# Fitting a minibinder to a greasy site with charged edges

This site on a putative acetyltransferase from *Oceanicaulis* posed a mixed chemical problem: methionines, leucines and a valine lay among lysines, arginines and aspartates. A binder had to cover the nonpolar surface without stranding those charges away from water or a partner.

Target sequence: MPETTLTRLEPDQFDAVNAMILRSKAFWGYDADMMAKMETVLRLDPAAAAEGRAIAAWQAGAPMGLAQISAPYEAEGGFAVMLDLLFIAPEAIGSGLGKQLYDWALDQARMADAVSLHILSDPNARGFYTAMGASFVEDRPSKLIPDRVLPWLEHRLT

Starting 66-residue minibinder: MPIYKTEEFRRQIREAYRESVSALADYIYEQLKDDIDDLFDALPFARDELGMSSSDFNELVANLVW

In silico complex, binder last:
Amino acid sequence: MPETTLTRLEPDQFDAVNAMILRSKAFWGYDADMMAKMETVLRLDPAAAAEGRAIAAWQAGAPMGLAQISAPYEAEGGFAVMLDLLFIAPEAIGSGLGKQLYDWALDQARMADAVSLHILSDPNARGFYTAMGASFVEDRPSKLIPDRVLPWLEHRLT
Amino acid sequence: MPIYKTEEFRRQIREAYRESVSALADYIYEQLKDDIDDLFDALPFARDELGMSSSDFNELVANLVW
């Protein structure tokens, strides 16, 4: 098994990681026309990377995963952190990397004294997040895709 | 000039965002639902114009296109 290295992102890595994000999203069944439009909005945030709120996973120099979290924000009962992005390269699915990245996000949220991690999940990923310990809160509708809802999930840290 | 680059659009998104991310999503949708390419281009434009946090931008994108 190739060794996995988790590192903070540097600007010269953004293009490779953003390409991996798009490959991961396309793998789960979005059509090519929608994927072309998604490129403008589905990218890591350079400010999050600069502030240590993003982590990339590497195997043999290739990007295999990304997690990005928000800065803490006020929510009921204290501060919350949102899991902005969690993506695994298609060839790394089932490798345990998703859990590693999710656990990183939990650790970061705890170090920020957050009381919860919030997740607005792709429907295809709900099972993964609930297996990791997140709880369903409600469905949020998608405006452009009829009858599509996104599960809003919460992982309580207290 | 795309509608989302007009001064009226800039004014309106500031007012909507002051209320909520949901109100912002509603305004952008109602203005641009008939031009999907402009809708997708308006999202990073609005993020930059409004100085949105990553969590607010994630919620905006999810409300509209996810």

All structures and outcomes here came from model predictions rather than experiments. Each step was built on and compared with the baseline, the best design up to that point. Swapped residues always belong to the binder.

## Step 1

Checked in silico, Ala62→Met/Leu64→Phe/Val65→Phe looked like a wash, so the start remained the baseline. In helix 4, Met62 added target Leu150, and Phe65 traded target Leu144 for Met34, Met38 and Val41. However, position 64 lost its backbone hydrogen bond to target Leu144, and some packing disappeared elsewhere, perhaps cancelling the gains.

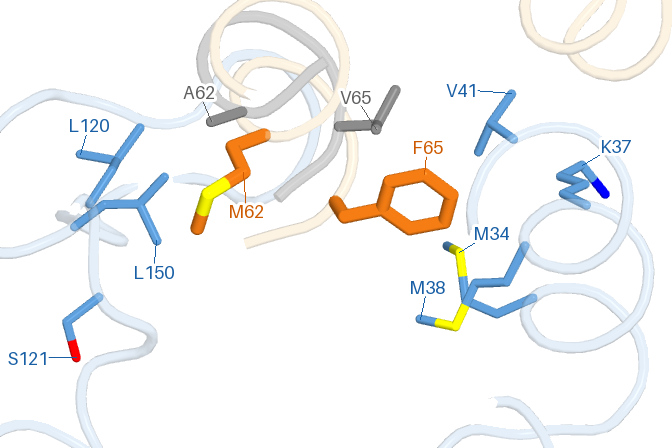
Val65→Phe and Ala62→Met, old side chains gray and new ones orange, with target Met34, Met38, Val41, Leu120 and Leu150 in blue. In every panel, a dashed line is a polar contact in that particular model; the text counts only contacts that most of the models share.

## Step 2

Predicted binding after Leu43→Val/Ala62→His/Leu64→Lys was reduced, and the swaps were dropped. The original residues had rested against target Val41, Leu120 and Lys143, respectively. No reliable pose emerged, so repulsion between the new lysine and target Lys143 was only one possible cause.

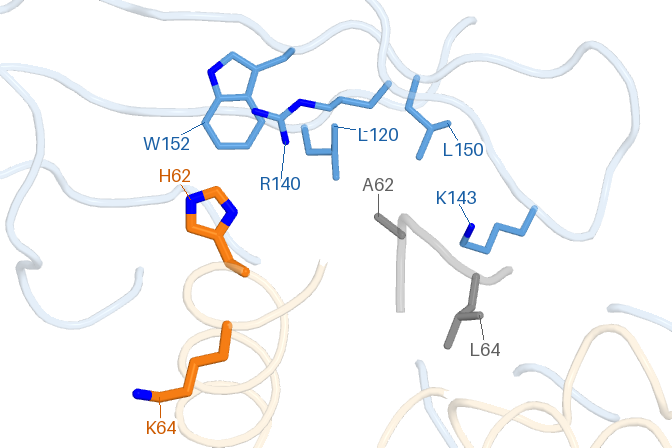
Ala62→His and Leu64→Lys laid onto the earlier pose, near target Leu120, Arg140 and Lys143.

## Step 3

The Ser22→Asp/Glu59→Gln/Trp66→Phe variant's modelled grip was far tighter, making it the baseline. Glu59 had only grazed target Arg140, whereas neutral Gln59 settled against target Met82 and Trp152. At the binder's C-terminus, Phe66 kept target Met38 and Leu42 and exchanged Leu150 for Lys25, so the smaller ring may have fitted more comfortably. Position 22 had no steady contact before or after. No single swap could take the credit.

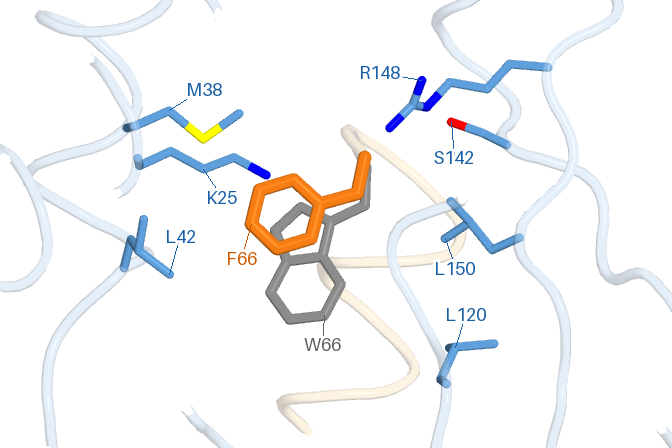
Trp66→Phe among target Lys25, Met38, Leu42 and Arg148.

## Step 4

On computation, Asp37→Glu/Ala62→Val/Phe66→Tyr looked like a major downgrade and was discarded. Glu37 in helix 3 still touched target Lys37 but lost the salt bridge. Tyr66 lost target Met38, possibly because its hydroxyl suited the greasy surroundings poorly. Val62 reached target Leu150 without rescuing the combination.

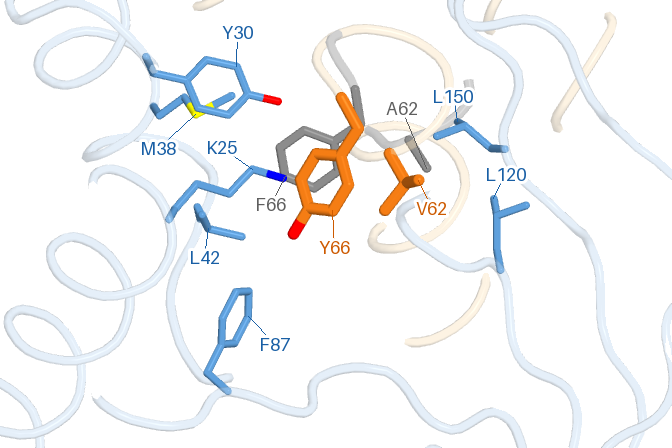
Phe66→Tyr and Ala62→Val with target Lys25, Met38, Leu42, Leu120 and Leu150.

## Step 5

Expected binding after Tyr29→Phe/Leu39→Met/Val65→Arg fell sharply, and the baseline stood. Tyr29 had lain against target Lys143, and Leu39 and Val65 against target Leu144. The variant could not be placed confidently, though forcing a charged arginine into a nonpolar contact was a plausible liability.

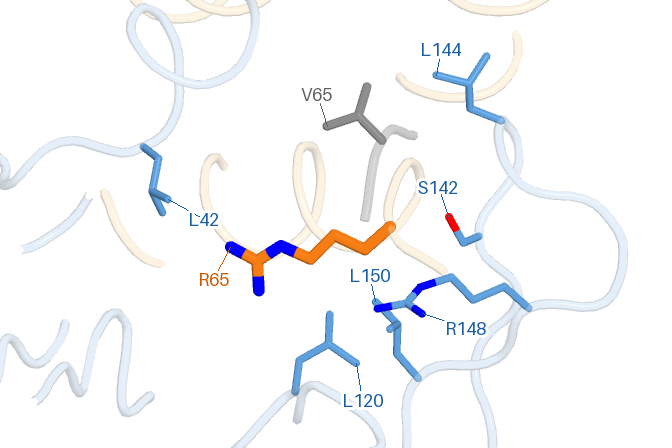
Val65→Arg superimposed on the earlier pose, near target Leu42, Leu144 and Arg148.

## Step 6

With Tyr29→Phe alone, the predicted grip was tighter, and the swap was kept. This helix 2 ring stayed against target Lys143, where shedding the hydroxyl may have made burial cheaper. Binder Ala62 gained a backbone hydrogen bond to target Ser142, and binder Phe40 replaced Leu39 against target Leu144. The result pointed to the other swaps as the trouble in step 5.

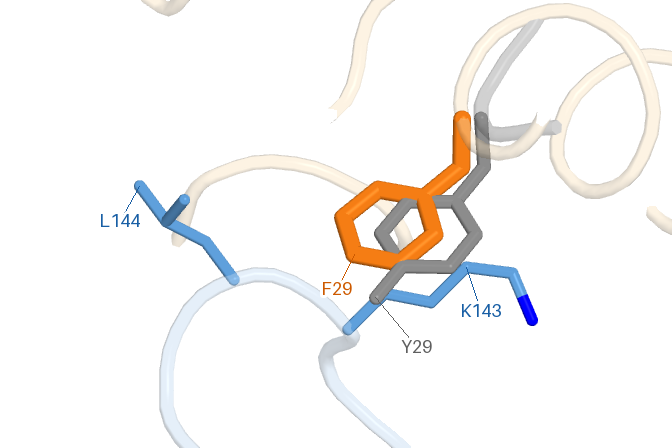
Tyr29→Phe beside target Lys143 and Leu144.

## Step 7

In silico, Asp37→Glu/Phe40→Met/Phe66→Leu came out as a large downgrade and was set aside. Glu37 gave up the salt bridge to target Lys37 and approached the like-charged target Asp33, although binder Asp41 picked up the lysine. Met40 lost target Val41 and Leu144, while Leu66 retained only a backbone hydrogen bond to target Arg148. Neither replacement appeared to fill the space as a ring had.

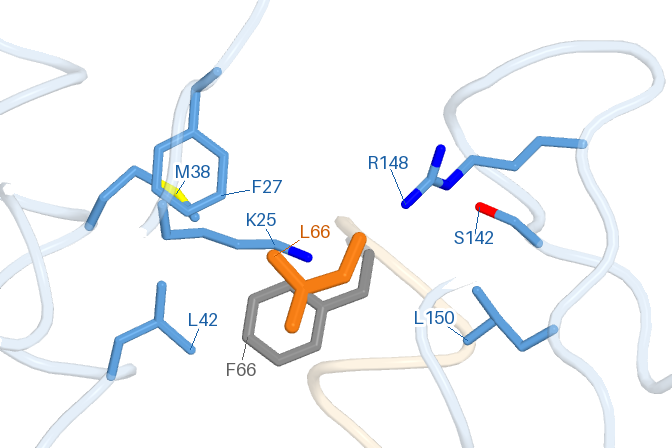
Phe66→Leu with target Lys25, Met38, Leu42 and Arg148.

## Step 8

Computed binding after Ser55→Gly/Asn63→Leu/Leu64→Val improved, giving a new baseline. Leu63 added packing against target Leu120 and Arg140, plausibly burying more nonpolar surface than asparagine could. Positions 63 and 64 kept their backbone pairing with target Lys143 and Leu144. Gly55 surrendered packing against target Tyr73 and Met82 for a backbone hydrogen bond to Asp84. The contributions were not separable here.

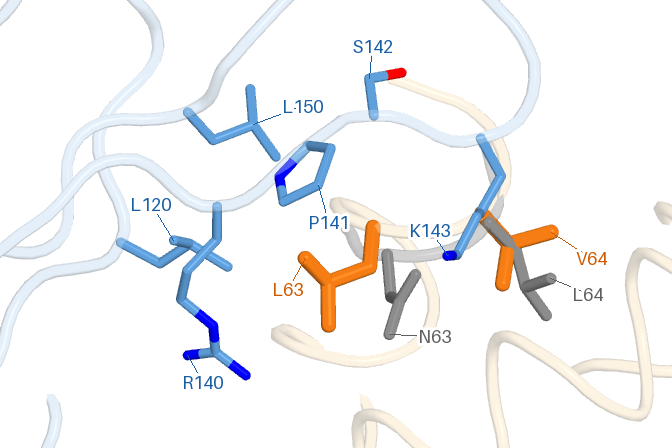
Asn63→Leu and Leu64→Val near target Leu120, Arg140 and Lys143.

## Step 9

The Phe40→Ile/Pro44→Leu/Gln59→Asp variant's grip was predicted to be looser, so it was not kept. Ile40 no longer reached target Met34. The shorter Asp59 lost target Met82, Trp152 and the hydrogen bond to Arg140, despite its complementary charge. Leu44's closer contact with target Thr40 and Val41 apparently did not compensate.

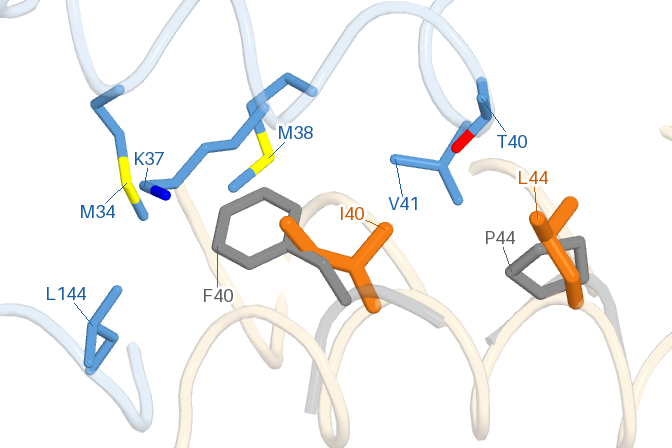
Phe40→Ile and Pro44→Leu with target Met34, Met38, Thr40 and Val41.

## Step 10

Modelled on its own, Leu63→Tyr looked like a downgrade, and leucine stayed. Tyrosine preserved the packing against target Leu120 and Arg140 and even hydrogen-bonded to that arginine. Yet the arginine lost its salt bridge with binder Asp22, present in the baseline by then, and its hydrogen bond with binder Gln59. The bulky ring probably disrupted a more valuable network.

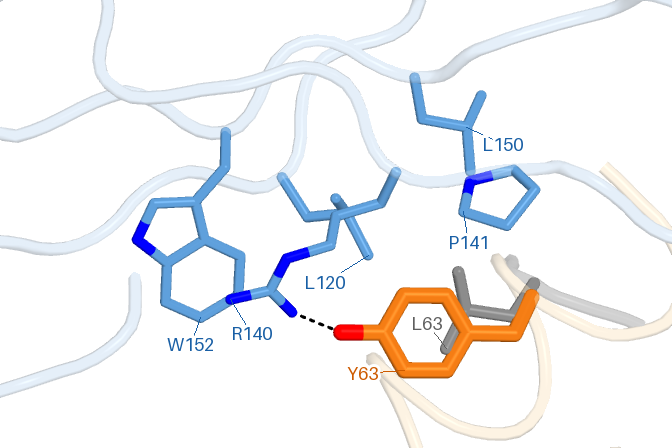
Leu63→Tyr beside target Leu120, Arg140 and Trp152.

## Step 11

Predicted binding after Phe29→Tyr/Asn58→His/Val64→Leu declined, leaving the baseline unchanged. His58 engaged target Met82 and Asp84, and Leu64 added target Lys143, so the contacts did not explain the loss. Tyr29 kept the same partners but restored the hydroxyl disfavored in step 6, making it a reasonable suspect.

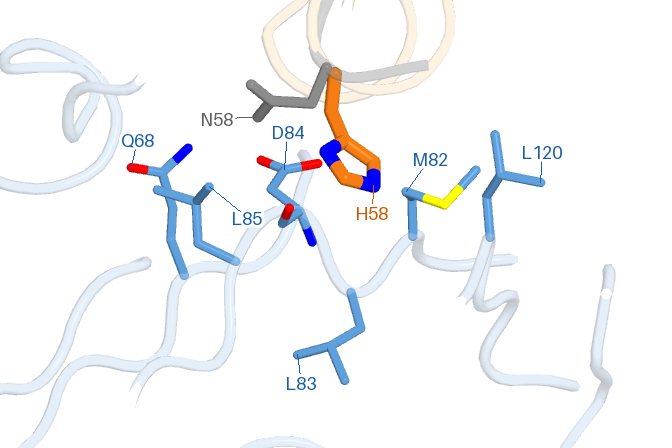
Asn58→His near target Gln68, Met82 and Asp84.

## Step 12

The Leu63→Gln variant's computed grip was looser, and the swap was rejected. Gln63 held the backbone pairing with target Lys143 but lost the packing against Leu120 and Arg140. Hydrogen bonds from binder Gly55 and Gln59 also vanished. Taken with asparagine and tyrosine, this suggested a preference for a medium-sized, nonpolar side chain.

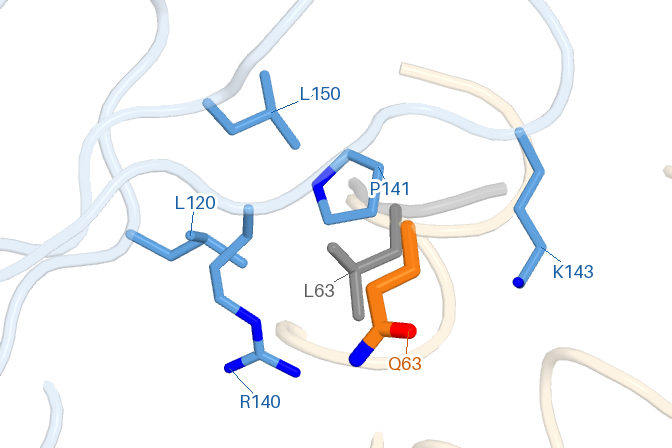
Leu63→Gln with target Leu120, Arg140 and Lys143.

## Step 13

Checked computationally, Ile3→Val made no clear difference and was not carried forward. Neither side chain in this N-terminal loop touched the target steadily, so trimming a carbon presumably mattered little. Binder Asn58 gained a hydrogen bond to the backbone of target Asp84, without evident benefit.

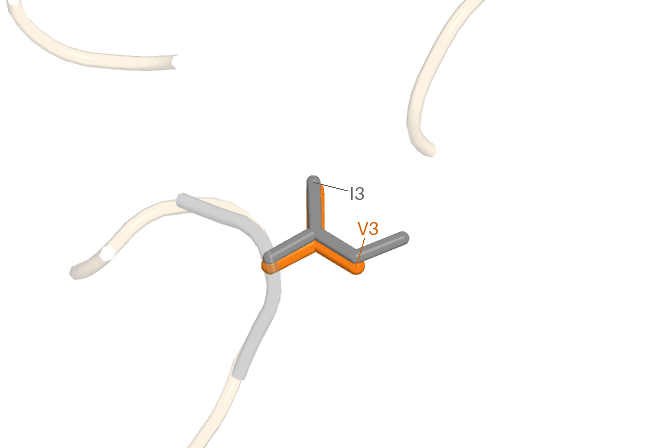
Ile3→Val, with no target residue close enough to draw.

## Step 14

Modelled binding after Asp26→Glu/Val61→Thr/Val64→Asp was greatly reduced, and the baseline held. Asp26 had formed a salt bridge with target Lys143, Val61 had touched target Val41, and Val64 had paired with the backbone of target Leu144. Added polarity on helix 4 may have been costly to bury, but no dependable pose was available to check.

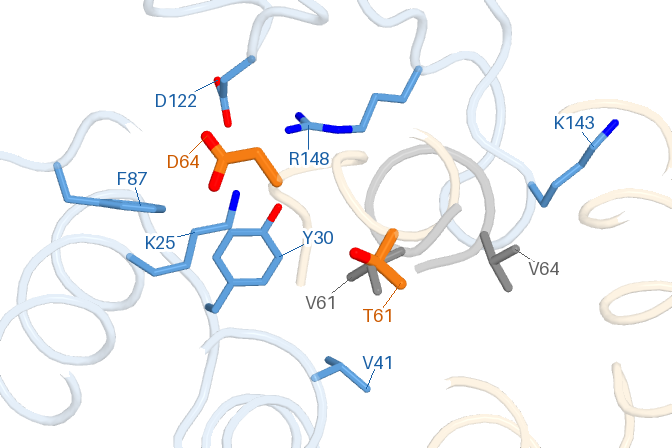
Val64→Asp and Val61→Thr laid onto the earlier pose, with target Val41, Asp122 and Lys143.

## Step 15

The Asp26→Lys/Leu39→Lys/Gln59→Ala variant's expected grip was far looser, so it too was dropped. Its placement was uncertain. By inference from the baseline, Lys26 would have turned attraction to target Lys143 into repulsion, Lys39 would have put charge near target Leu144, and Ala59 would have fallen short of target Met82, Arg140 and Trp152.

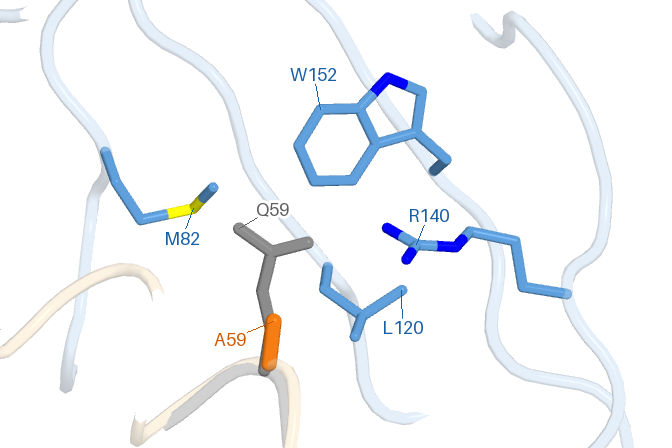
Gln59→Ala superimposed on the earlier pose, near target Met82, Leu120, Arg140 and Trp152.

## Step 16

In silico, Ile36→Leu/Met52→Leu/Asn58→Ala looked like an upgrade and became the baseline. Ala58 nestled against target Asp84, which asparagine had only brushed, and alanine's helix preference may have steadied helix 4. Leu36 kept target Lys37 but lost Leu144, while binder Asp26 added packing against target Lys143. Loop position 52 still had no steady contact. Which swap mattered remained unresolved.

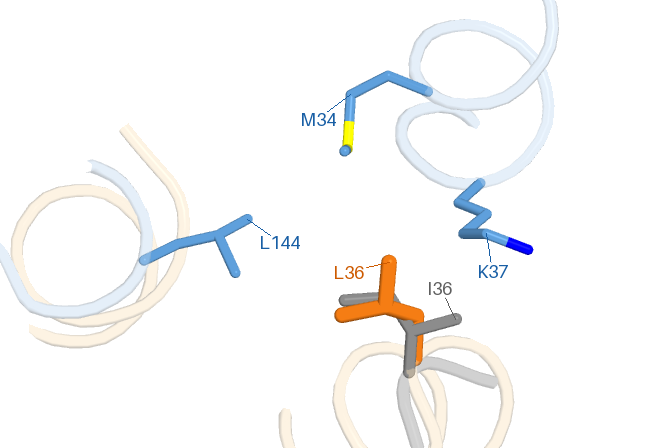
Ile36→Leu with target Met34, Lys37 and Leu144.

## Step 17

Predicted binding after Asp22→Glu/Asp41→Asn/Ser54→Val dropped steeply, and the swaps were discarded. Ser54 had hydrogen-bonded to target Arg53 and Asp84, which a valine side chain cannot do. Lengthening Asp22 may also have strained its salt bridge to target Arg140, whereas Asp41 had merely skimmed target Thr40. Without a trustworthy pose, these explanations stayed tentative.

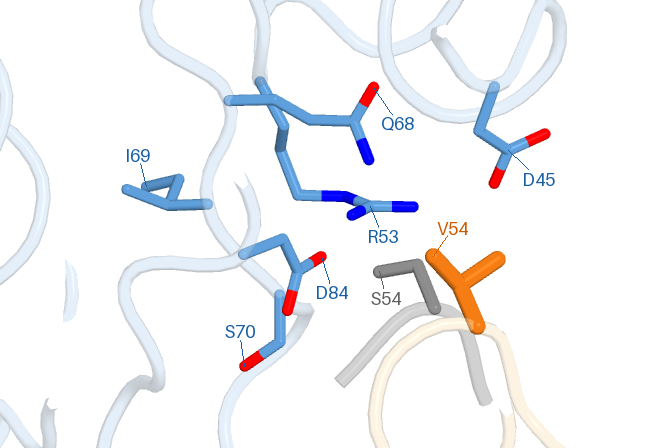
Ser54→Val near target Asp45, Arg53 and Asp84.

## What the predictions favored

The best design came from step 16 and was predicted to bind far better than the start. It carried Ser22→Asp/Tyr29→Phe/Ile36→Leu/Met52→Leu/Ser55→Gly/Asn58→Ala/Glu59→Gln/Asn63→Leu/Leu64→Val/Trp66→Phe.

Final sequence: MPIYKTEEFRRQIREAYRESVDALADYIFEQLKDDLDDLFDALPFARDELGLSSGDFAQLVALVVF

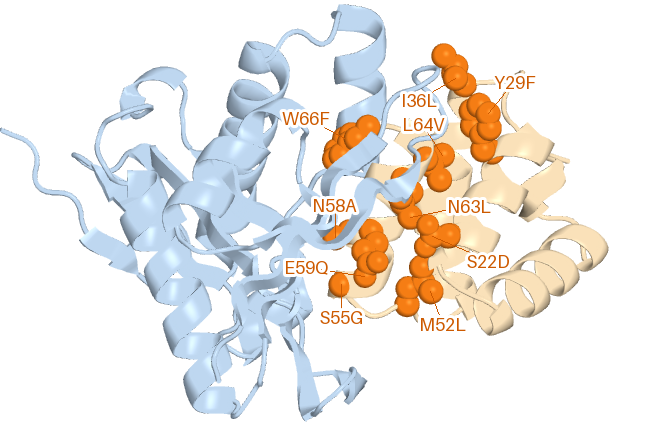
The final complex, target pale blue and binder pale orange, with side chains that differ from the start as orange spheres.

The predictions favored closely sized nonpolar side chains: binder Phe40 and Phe66 around target Met38, binder Phe29 against target Lys143 and Leu144, and binder Leu63 against target Leu120 and Arg140. Positions 29 and 63 had the cleanest evidence, having been changed singly. Binder valines 61 and 65 covered target Val41 and Leu144, while the backbone at 63 and 64 paired with a target loop.

Around that core, the favored design matched binder Asp22, Asp26 and Asp37 to target Arg140, Lys143 and Lys37, respectively. Neutral binder Gln59 combined packing with a hydrogen bond, and small binder residues, Ser54, Gly55 and Ala58, surrounded target Asp84.

The predictions disfavored tyrosine at binder positions 29 and 63, and glutamine at 63. Less certainly, since those swaps came in groups, they also disfavored charges at 64 or 65, lengthening the paired aspartates, and removing the rings at 40 and 66. Extra contacts tended not to help when they displaced existing hydrogen bonds or salt bridges.